# Design review: a nanobody against a Prevotellaceae peroxiredoxin

The target was a peroxiredoxin from Prevotellaceae, possibly one domain of a longer protein. Peroxiredoxins are enzymes that break down peroxides. The binder was a nanobody of 118 residues.

Target sequence: MNKNILWMLAAILSYSFAMTACGGCSAIDDETNGDEVIEADSLVVGDQLPEFEVTMNDGSVVRTADLLGQPSVVVLFSVDCMDCRHQLPEIQRLWNMNQADSLIQGQRIPIVLIARECTKEDIEPFWKFSEFTMPYSPQPNRRVYSLFAPRVIPRIYISDAQGIIRYMHVDIAMPTAETIVNEIKELKQ

Starting binder sequence: QVQLQESGGGLVQPGGSLRLSCIASGRTSGINSVGWFRQVPGKERTFVSGIRWRDGSTYYVNSVKGRFTISRDRAKNTVYLQMNSLKPEDTAVYYCAAKLRGDLGYYWGQGTQVTVSS

A model of the two together, with the target as the first chain:
């Protein structure tokens, strides 16, 4: 009876499925702690912006290349995140200043809001309730978000004209619009 | 400066109905929008539905469309949430929230418990 049962290393590519979206956004990330939340696999100050392409709620497309040549702001959020809901009004104020050309004299910069695991059907009712006018990119998964970090929102990245991250704000360190304006102005110099 | 008081929560069987009320008092003339959020223990509050105070435009998250109806009575400074075809997943504390013009945040009520159980 010759039976060779060969147990090879089975490198099983098991997919961890993200939480199933029901009618709402994927509700909760890891518990936020209130302290510095910088994970080893997250982008940090000094890193290059990752390559991405996203479709905004108005149908326009934004690519990483469109963020180069001037300072830029990337915001990662979910409408079911309490800290994001506190931060989004400040981002709206920043947006209003940018649309009025008062961020940098005579110049608008890219401000790009990218969802984590939130569809348009989940975001739009909240956007209208809150009277937000910022464009956003709905995302049914974490694929774009995961280019930046494995966990924790909100995340705000302020990058220079070469796409190098110069400032970042994560979770509990929620900046005012004025804080972000000052960071942008420092990069203009 | 605005106070909100919820009522109408309770225990109901699956497929049943409840009507929540939110009465606004204080400086209500500045109210821009009123909405409902809900919270399951151990999770954050999530948006459910909202109504624009002035023109009555309504907004619903997908999970409640066709089952929940938000309405307002401006004369009574009251917002209602009619909840039909209730499911166990609708079990939560429901909070009324008001957004005033010019404010960055929300004014919150105290919450009312809704329990959908056999």
């Amino acid at each position: 009876m010759n039976k060779n049962i060969l147990w090879m290393l089975a490198a099983i590519l098991s997919y961890s499925f993200a939480m199933t979206a029901c009618g709402g956004c994927s509700a909760i990330d890891d518990e936020t702690n209130g302290d510095e939340v910088i994970e080893a696999d997250s982008l940090v100050v000094g890193d290059q912006l990752p390559e991405f392409e996203v479709t905004m709620n108005d149908g326009s497309v934004v690519r990483t290349a469109d963020l180069l040549g001037q300072p830029s702001v990337v915001v990662l959020f979910s409408v079911d995140c309490m800290d994001c809901r506190h931060q989004l009004p400040e981002i709206q104020r920043l947006w209003n200043m940018n649309q009025a050309d008062s961020l940098i004299q005579g110049q608008r910069i890219p401000i790009v809001l990218i969802a984590r695991e939130c569809t348009k059907e989940d975001i739009e009712p909240f956007w209208k309730f809150s009277e937000f006018t910022m464009p956003y990119s709905p995302q049914p998964n974490r694929r774009v978000y995961s280019l930046f970090a494995p966990r924790v929102i909100p995340r705000i990245y302020i990058s220079d004209a070469q796409g190098i991250i110069r400032y970042m704000h994560v979770d509990i360190a929620m900046p005012t619009a004025e804080t972000i304006v000052n960071e942008i102005k420092e990069l203009k110099q | 400066q605005v106070q909100l008081q919820e009522s109408g929560g309770g225990l109901v069987q699956p497929g049943g109905s409840l009507r929540l009320s939110c009465i606004a008092s204080g400086r209500t003339s500045g109210i821009n929008s009123v909405g409902w959020f809900r919270q399951v223990p151990g999770k954050e509050r999530t948006f459910v539905s909202g109504i624009r105070w002035r023109d009555g435009s309504t907004y619903y998250v997908n999970s409640v469309k066709g089952r929940f109806t938000i309405s307002r009575d401006r004369a009574k400074n009251t917002v209602y949430l009619q909840m039909n075809s209730l499911k166990p997943e609708d079990t939560a504390v429901y909070y009324c929230a008001a957004k005033l013009r010019g404010d960055l945040g929300y004014y919150w009520g105290q919450g009312t418990q809704v329990t959908v159980s056999s």

Residue numbers count sequentially along each chain as shown, so the binder's do not follow an antibody numbering scheme.

The structures and binding effects described here were all predicted by computation; none was measured in a laboratory.

In the starting model, the nanobody sat on a mixed surface of the target. Its center was greasy, built around target residues P125, F126 and F129, with K128, S130 and the acidic E131 close by. Binder framework residues F37 and F47 and CDR2 residue Y59 covered much of that center. From CDR1, S33 hydrogen-bonded through its side chain to the backbone of F129, and N32 hydrogen-bonded to E131. R52 in CDR2 formed a salt bridge with E131. In CDR3, Y106 met F129 and S130, K99 lay against S130, and L104 rested on P89 and R93. Along another edge, framework residues E44, R45 and T46 reached D80, C81, M82 and R85.

## 1. Y59R

This mutant replaced the CDR2 tyrosine at binder position 59 with arginine. The comment to attach to Y59R is that it was predicted to hurt binding badly, and the starting design stayed the best design so far. Y59 had lain against P125, K128 and F129 of the target. With R59, the model could not place the complex reliably, so no new contacts can be read. A likely reason is that arginine gave up an aromatic ring and put positive charge near K128.

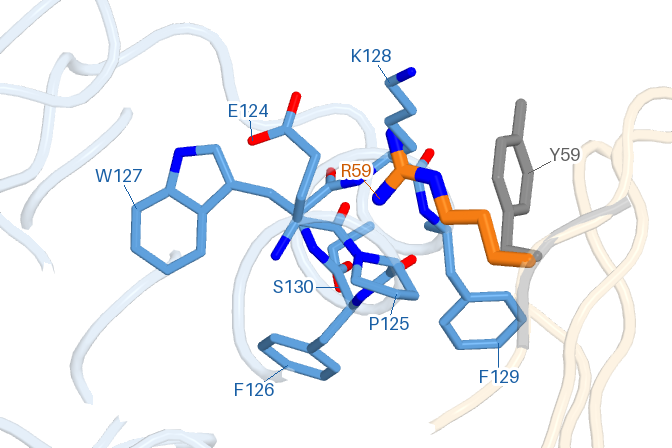
Y59R at target residues P125, K128 and F129, laid onto the earlier design's pose; the old side chain is gray, the new one orange and the target blue. Throughout, dashed lines are the polar contacts of just the one model drawn; the discussion ignores those that don't recur across predictions.

## 2. S33V

The mutation here was in CDR1, where serine 33 became valine. The S33V variant showed poorer predicted binding, so it was not carried forward. S33 had both touched F129 and hydrogen-bonded to that residue's backbone. V33 still touched F129, but the hydrogen bond was gone. Valine's side chain is nonpolar and cannot make such a bond, which probably explains the loss.

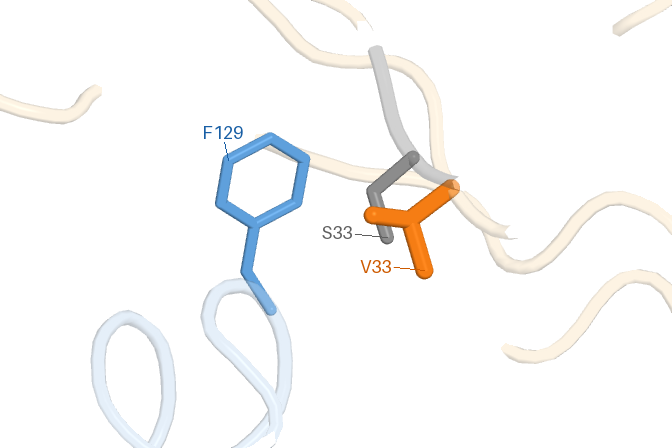
S33V beside target residue F129.

## 3. S33T

The same CDR1 serine was next changed to threonine. Edited by S33T, the binder was predicted to bind the target more strongly, and this mutant became the best design so far. T33 kept the hydrogen bond to the backbone of F129 and the contact with its side chain, and added contact with E131. The pose shifted: Y106 now also lay against F126 and S130, while R52 lost a hydrogen bond to the backbone of K128. Threonine probably suited the spot because it keeps serine's hydroxyl and adds a methyl group.

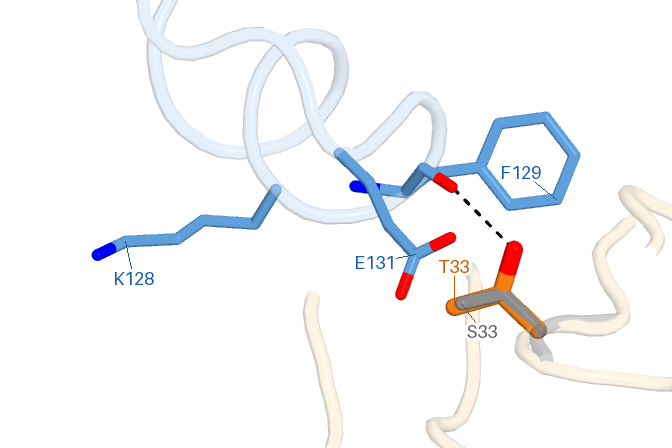
S33T near target residues K128, F129 and E131, with the old binder laid onto the new pose.

## 4. V34M

In CDR1, next to the new threonine, valine 34 became methionine. The comment on V34M is that it seemed, by prediction, not to matter for binding; the best design so far was kept. Both V34 and M34 only grazed F129 of the target. The pose moved, and the salt bridge between binder K99 and target E131 disappeared, without a visible penalty. The small contact at position 34 may be why its side chain made so little difference.

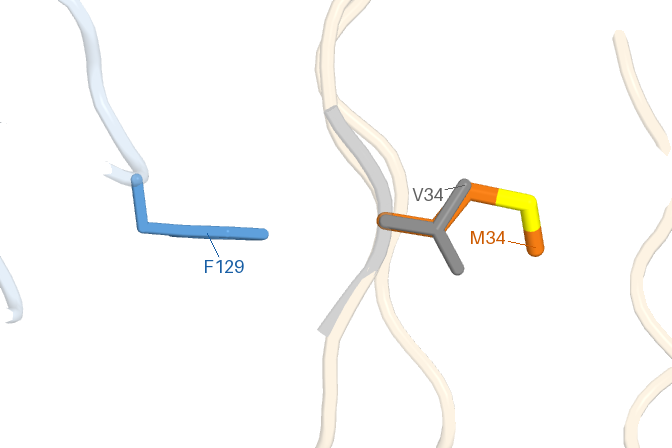
V34M at the edge of target residue F129.

## 5. A97M

This mutant put methionine in place of alanine 97, at the start of CDR3. The A97M variant showed much poorer predicted binding and was dropped. A97 had made only slight contact with F129, yet with M97 the complex could no longer be placed dependably. Methionine is far larger than alanine, so crowding is a plausible cause, though the model gives no interface that would confirm it.

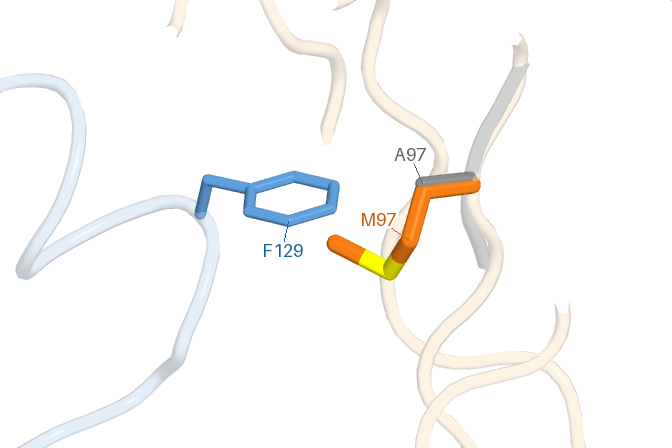
A97M near target residue F129, laid onto the earlier design's pose.

## 6. Y59R

Y59R was tried again, now in the design carrying T33. With this edit, the binder was expected to bind the target far less strongly, and the best design so far did not change. Y59 had again covered P125, K128 and F129, and R59 again left no dependable placement. Threonine at position 33 did not rescue arginine here. The inference from the first attempt still fits: the site appears to want a ring, not another positive charge beside K128.

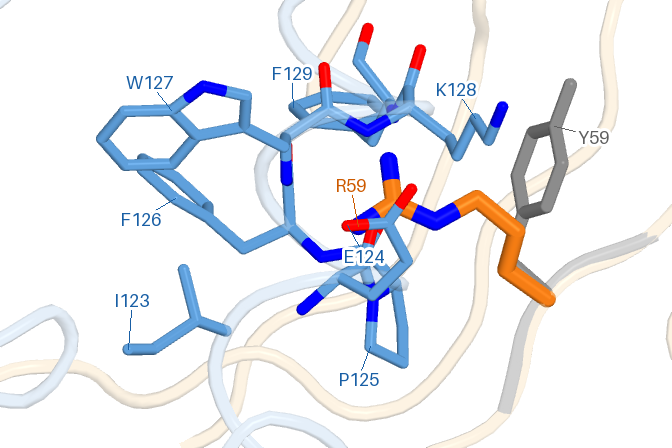
Y59R in the T33 background, near target residues P125, K128 and F129, laid onto the earlier design's pose.

## 7. T33K

Threonine 33 in CDR1 was changed to lysine. The comment for T33K is that it was predicted to hurt binding severely, so T33 stayed. K33 touched F129, S130 and E131, but lost T33's hydrogen bond to the backbone of F129. In the shifted pose, R52 gained contact with E131 and L104 with E90, while N32 lost its hold on E131 and F37 its contact with F129. Lysine's charge could have suited acidic E131, but that apparently did not repay the lost contacts.

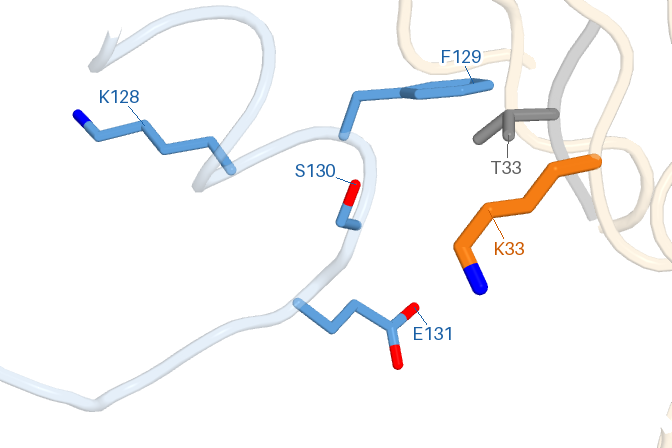
T33K among target residues K128, F129, S130 and E131.

## 8. G35Q

Glycine 35, at the end of the CDR1 stretch, became glutamine. The G35Q variant showed far poorer predicted binding, and glycine was retained. G35 had just touched F129. With glutamine there, no trustworthy arrangement of the two proteins emerged. Glycine has no side chain, so the likeliest problem is the bulk of a long polar one beside the greasy F129.

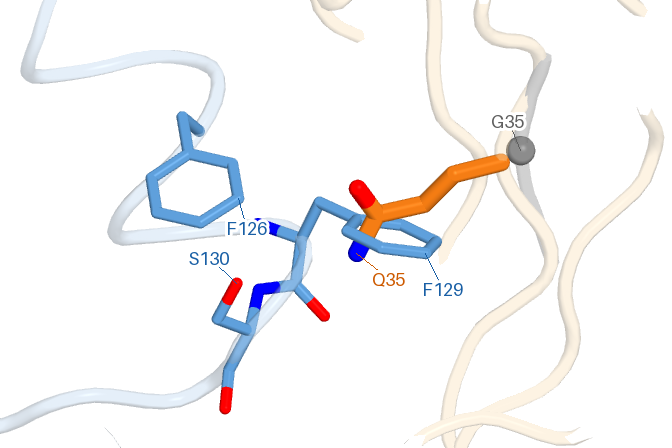
G35Q near target residues F126, F129 and S130, laid onto the earlier design's pose.

## 9. N32A

The CDR1 asparagine at position 32 was cut back to alanine. Edited by N32A, the binder was predicted to bind the target more strongly, and it became the best design so far. N32 had hydrogen-bonded to E131 and lain against it; A32 scarcely met it. T33 also lost its contact with E131 as the pose shifted, while the backbone of N62, in the framework, gained a hydrogen bond to D122. That new bond may have helped, but the contacts do not fully explain why losing the polar side chain was favorable.

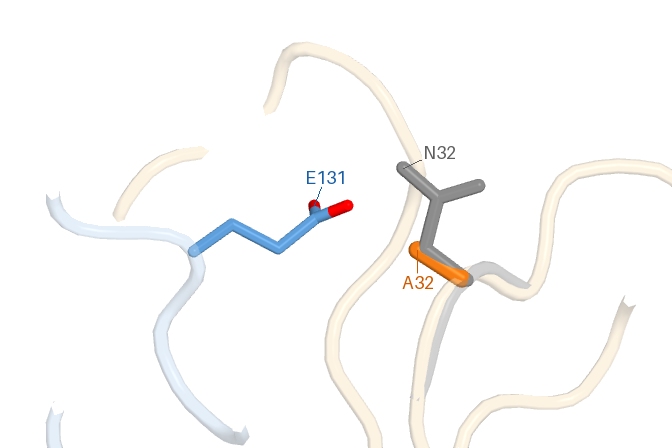
N32A near target residue E131, with the old binder laid onto the new pose.

## 10. G105D

In CDR3, glycine 105 was replaced by aspartate. The comment on G105D is that it seemed not to matter for predicted binding, and the best design so far was left alone. G105 had no lasting contact with the target; D105 merely brushed P89. Nearby, L104 gained contact with Q92. The new charge probably found too little to interact with to change the outcome.

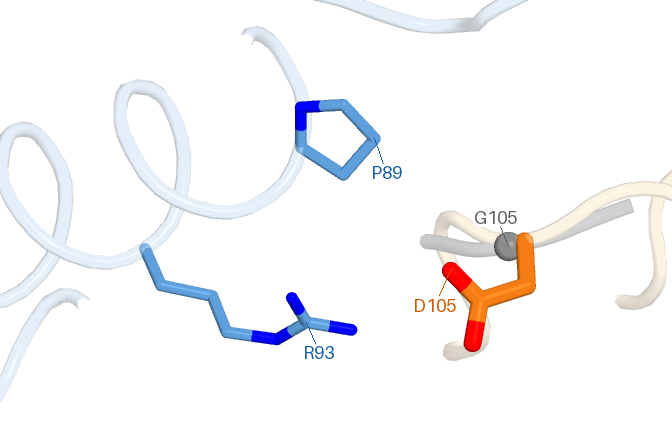
G105D near target residues P89 and R93.

## 11. G35A

Position 35 was tested again, this time with alanine, the smallest step up from glycine. The G35A variant showed much poorer predicted binding and was not kept. As with glutamine, G35's light touch on F129 gave way to a complex that could not be placed with assurance. Since even a single methyl group was costly, space at this position is probably very tight.

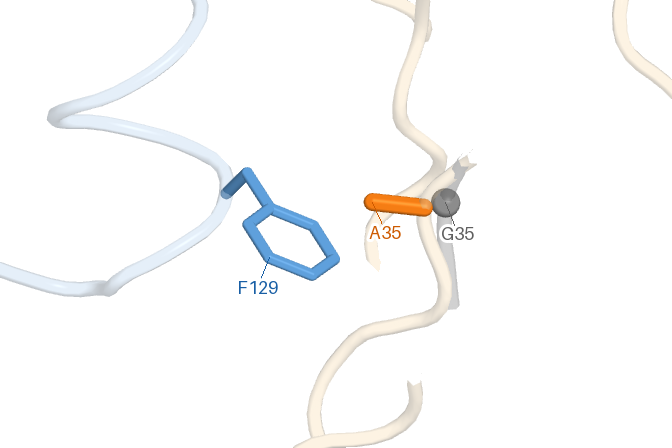
G35A beside target residue F129, laid onto the earlier design's pose.

## 12. K99H

Lysine 99 in CDR3 was changed to histidine. With K99H, the binder was predicted to bind the target less strongly, so the lysine stayed. K99 had touched S130 and E131 and formed a salt bridge with E131. H99 kept both contacts and gained a hydrogen bond to the backbone of S130, but the salt bridge was lost, as was N62's bond to D122. Histidine's weaker tendency to carry positive charge may have contributed, although V34M had lost the same salt bridge at no clear cost.

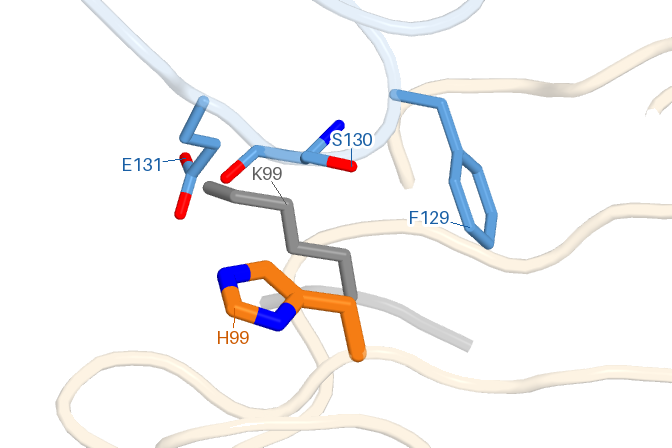
K99H among target residues F129, S130 and E131.

## 13. G35M

A third replacement for glycine 35 was methionine. The comment for G35M is that it was predicted to hurt binding heavily, leaving the best design so far in place. The slight contact between G35 and F129 was again replaced by an interface too uncertain to interpret. Methionine is greasy, as F129 is, so polarity alone cannot account for the failures at this position; added bulk fits all three.

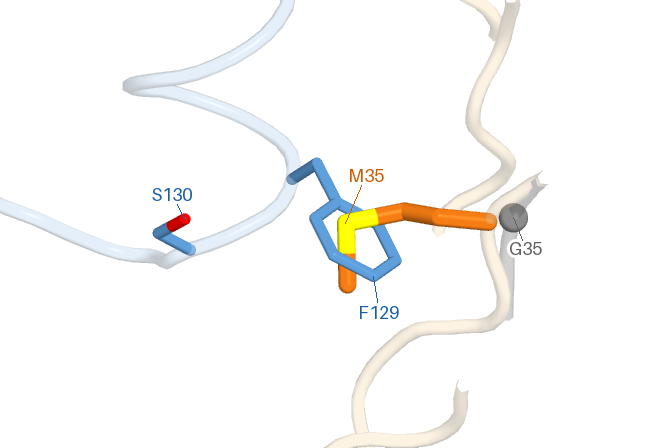
G35M near target residues F129 and S130, laid onto the earlier design's pose.

## 14. Y106L

Tyrosine 106, late in CDR3, became leucine. The Y106L variant showed better predicted binding and became the best design so far. Y106 had covered F126, F129 and S130 and hydrogen-bonded to S130. L106 kept only the contact with F129, while N62 gained contact with E121. Leucine is greasy and has no hydroxyl needing a partner, which may suit F129, but the count of contacts alone would not have predicted a gain.

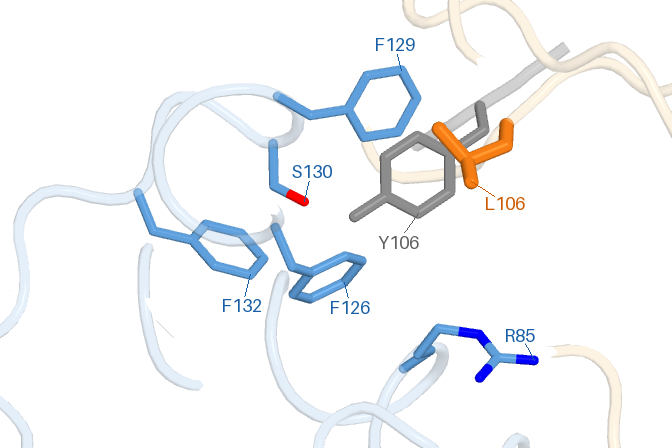
Y106L among target residues R85, F126, F129, S130 and F132.

## 15. Y59F

In CDR2, tyrosine 59 was changed to phenylalanine, which removes only the hydroxyl. Edited by Y59F, the binder was expected to bind the target just as strongly, and Y59 was retained. Both side chains lay against P125, K128 and F129. The ring therefore seems to do most of the work, with the hydroxyl adding little.

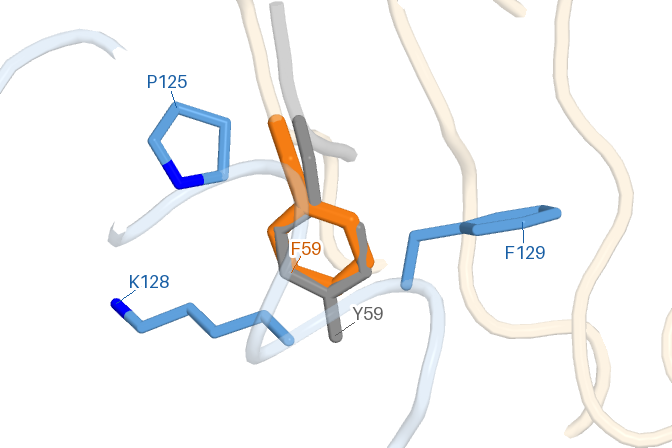
Y59F against target residues P125, K128 and F129.

## 16. Y59I

The next mutant gave position 59 isoleucine, greasy but without a ring. The comment on Y59I is that it seemed to hurt predicted binding, and it was set aside. I59 still touched P125, K128 and F129, but the pose shifted and N62 lost its backbone hydrogen bond to D122. The missing aromatic ring is a reasonable explanation, since phenylalanine had held its ground.

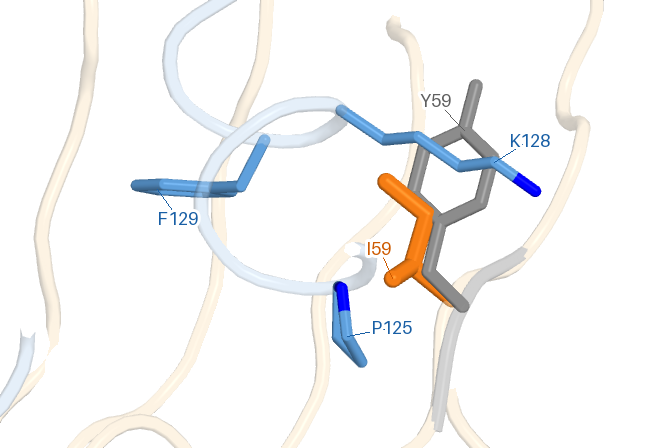
Y59I against target residues P125, K128 and F129, with the old binder laid onto the new pose.

## 17. V34F

Finally, valine 34 in CDR1 became phenylalanine. The V34F variant showed essentially unchanged predicted binding, so it was not adopted. Like V34, F34 only skimmed F129. As with methionine, a larger greasy side chain was tolerated without benefit, probably because the position meets so little of the target.

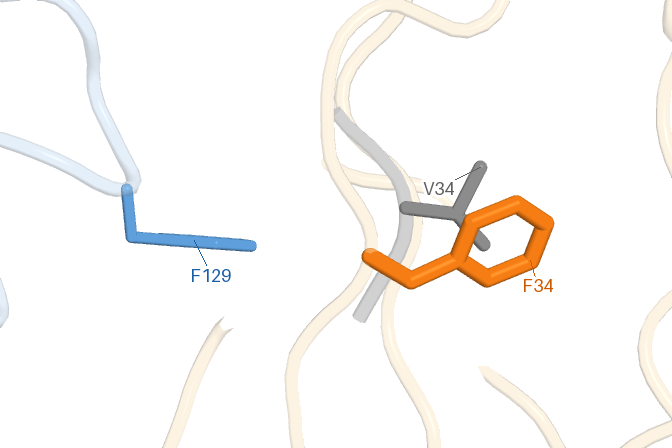
V34F at the edge of target residue F129.

## The final design and what the target wants

The overall best was the mutant carrying S33T, N32A and Y106L together. It was predicted to bind far better than the starting design, with a confidently modelled interface.

Final binder sequence: QVQLQESGGGLVQPGGSLRLSCIASGRTSGIATVGWFRQVPGKERTFVSGIRWRDGSTYYVNSVKGRFTISRDRAKNTVYLQMNSLKPEDTAVYYCAAKLRGDLGLYWGQGTQVTVSS

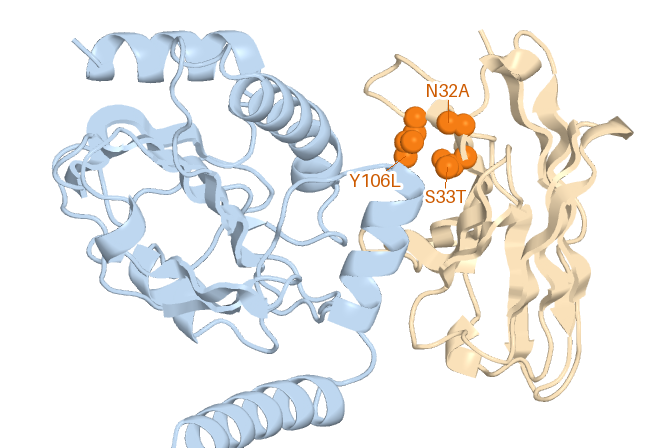
The whole final complex, with the target in pale blue, the binder in pale orange and the side chains changed from the start as orange spheres.

The predictions favor a binder that covers the greasy patch around P125, F126 and F129 and meets its polar rim selectively. Position 59 needs an aromatic side chain: tyrosine and phenylalanine did equally well, isoleucine was weaker and arginine failed twice. Position 33 needs a small side chain with a hydroxyl to bond the backbone of F129. Threonine was favored over serine, while valine and lysine both lost that bond and ranked lower.

At position 106, leucine was favored over tyrosine, so a greasy contact with F129 seems worth more than the extra polar reach. At position 99, lysine was favored over histidine, though its salt bridge with E131 may not be the whole reason. At position 32, alanine was favored over asparagine, a warning that a visible hydrogen bond to E131 need not pay.

Bulk is the main thing to avoid where the binder runs close to F129. Glycine 35 tolerated none of its three replacements, and alanine 97 did not accept methionine. Positions 34 and 105 look more forgiving, but their changes brought no gain. Framework residues F37, E44, R45, T46 and F47 kept their contacts in the final model but were never varied, so keeping them is prudent rather than proven.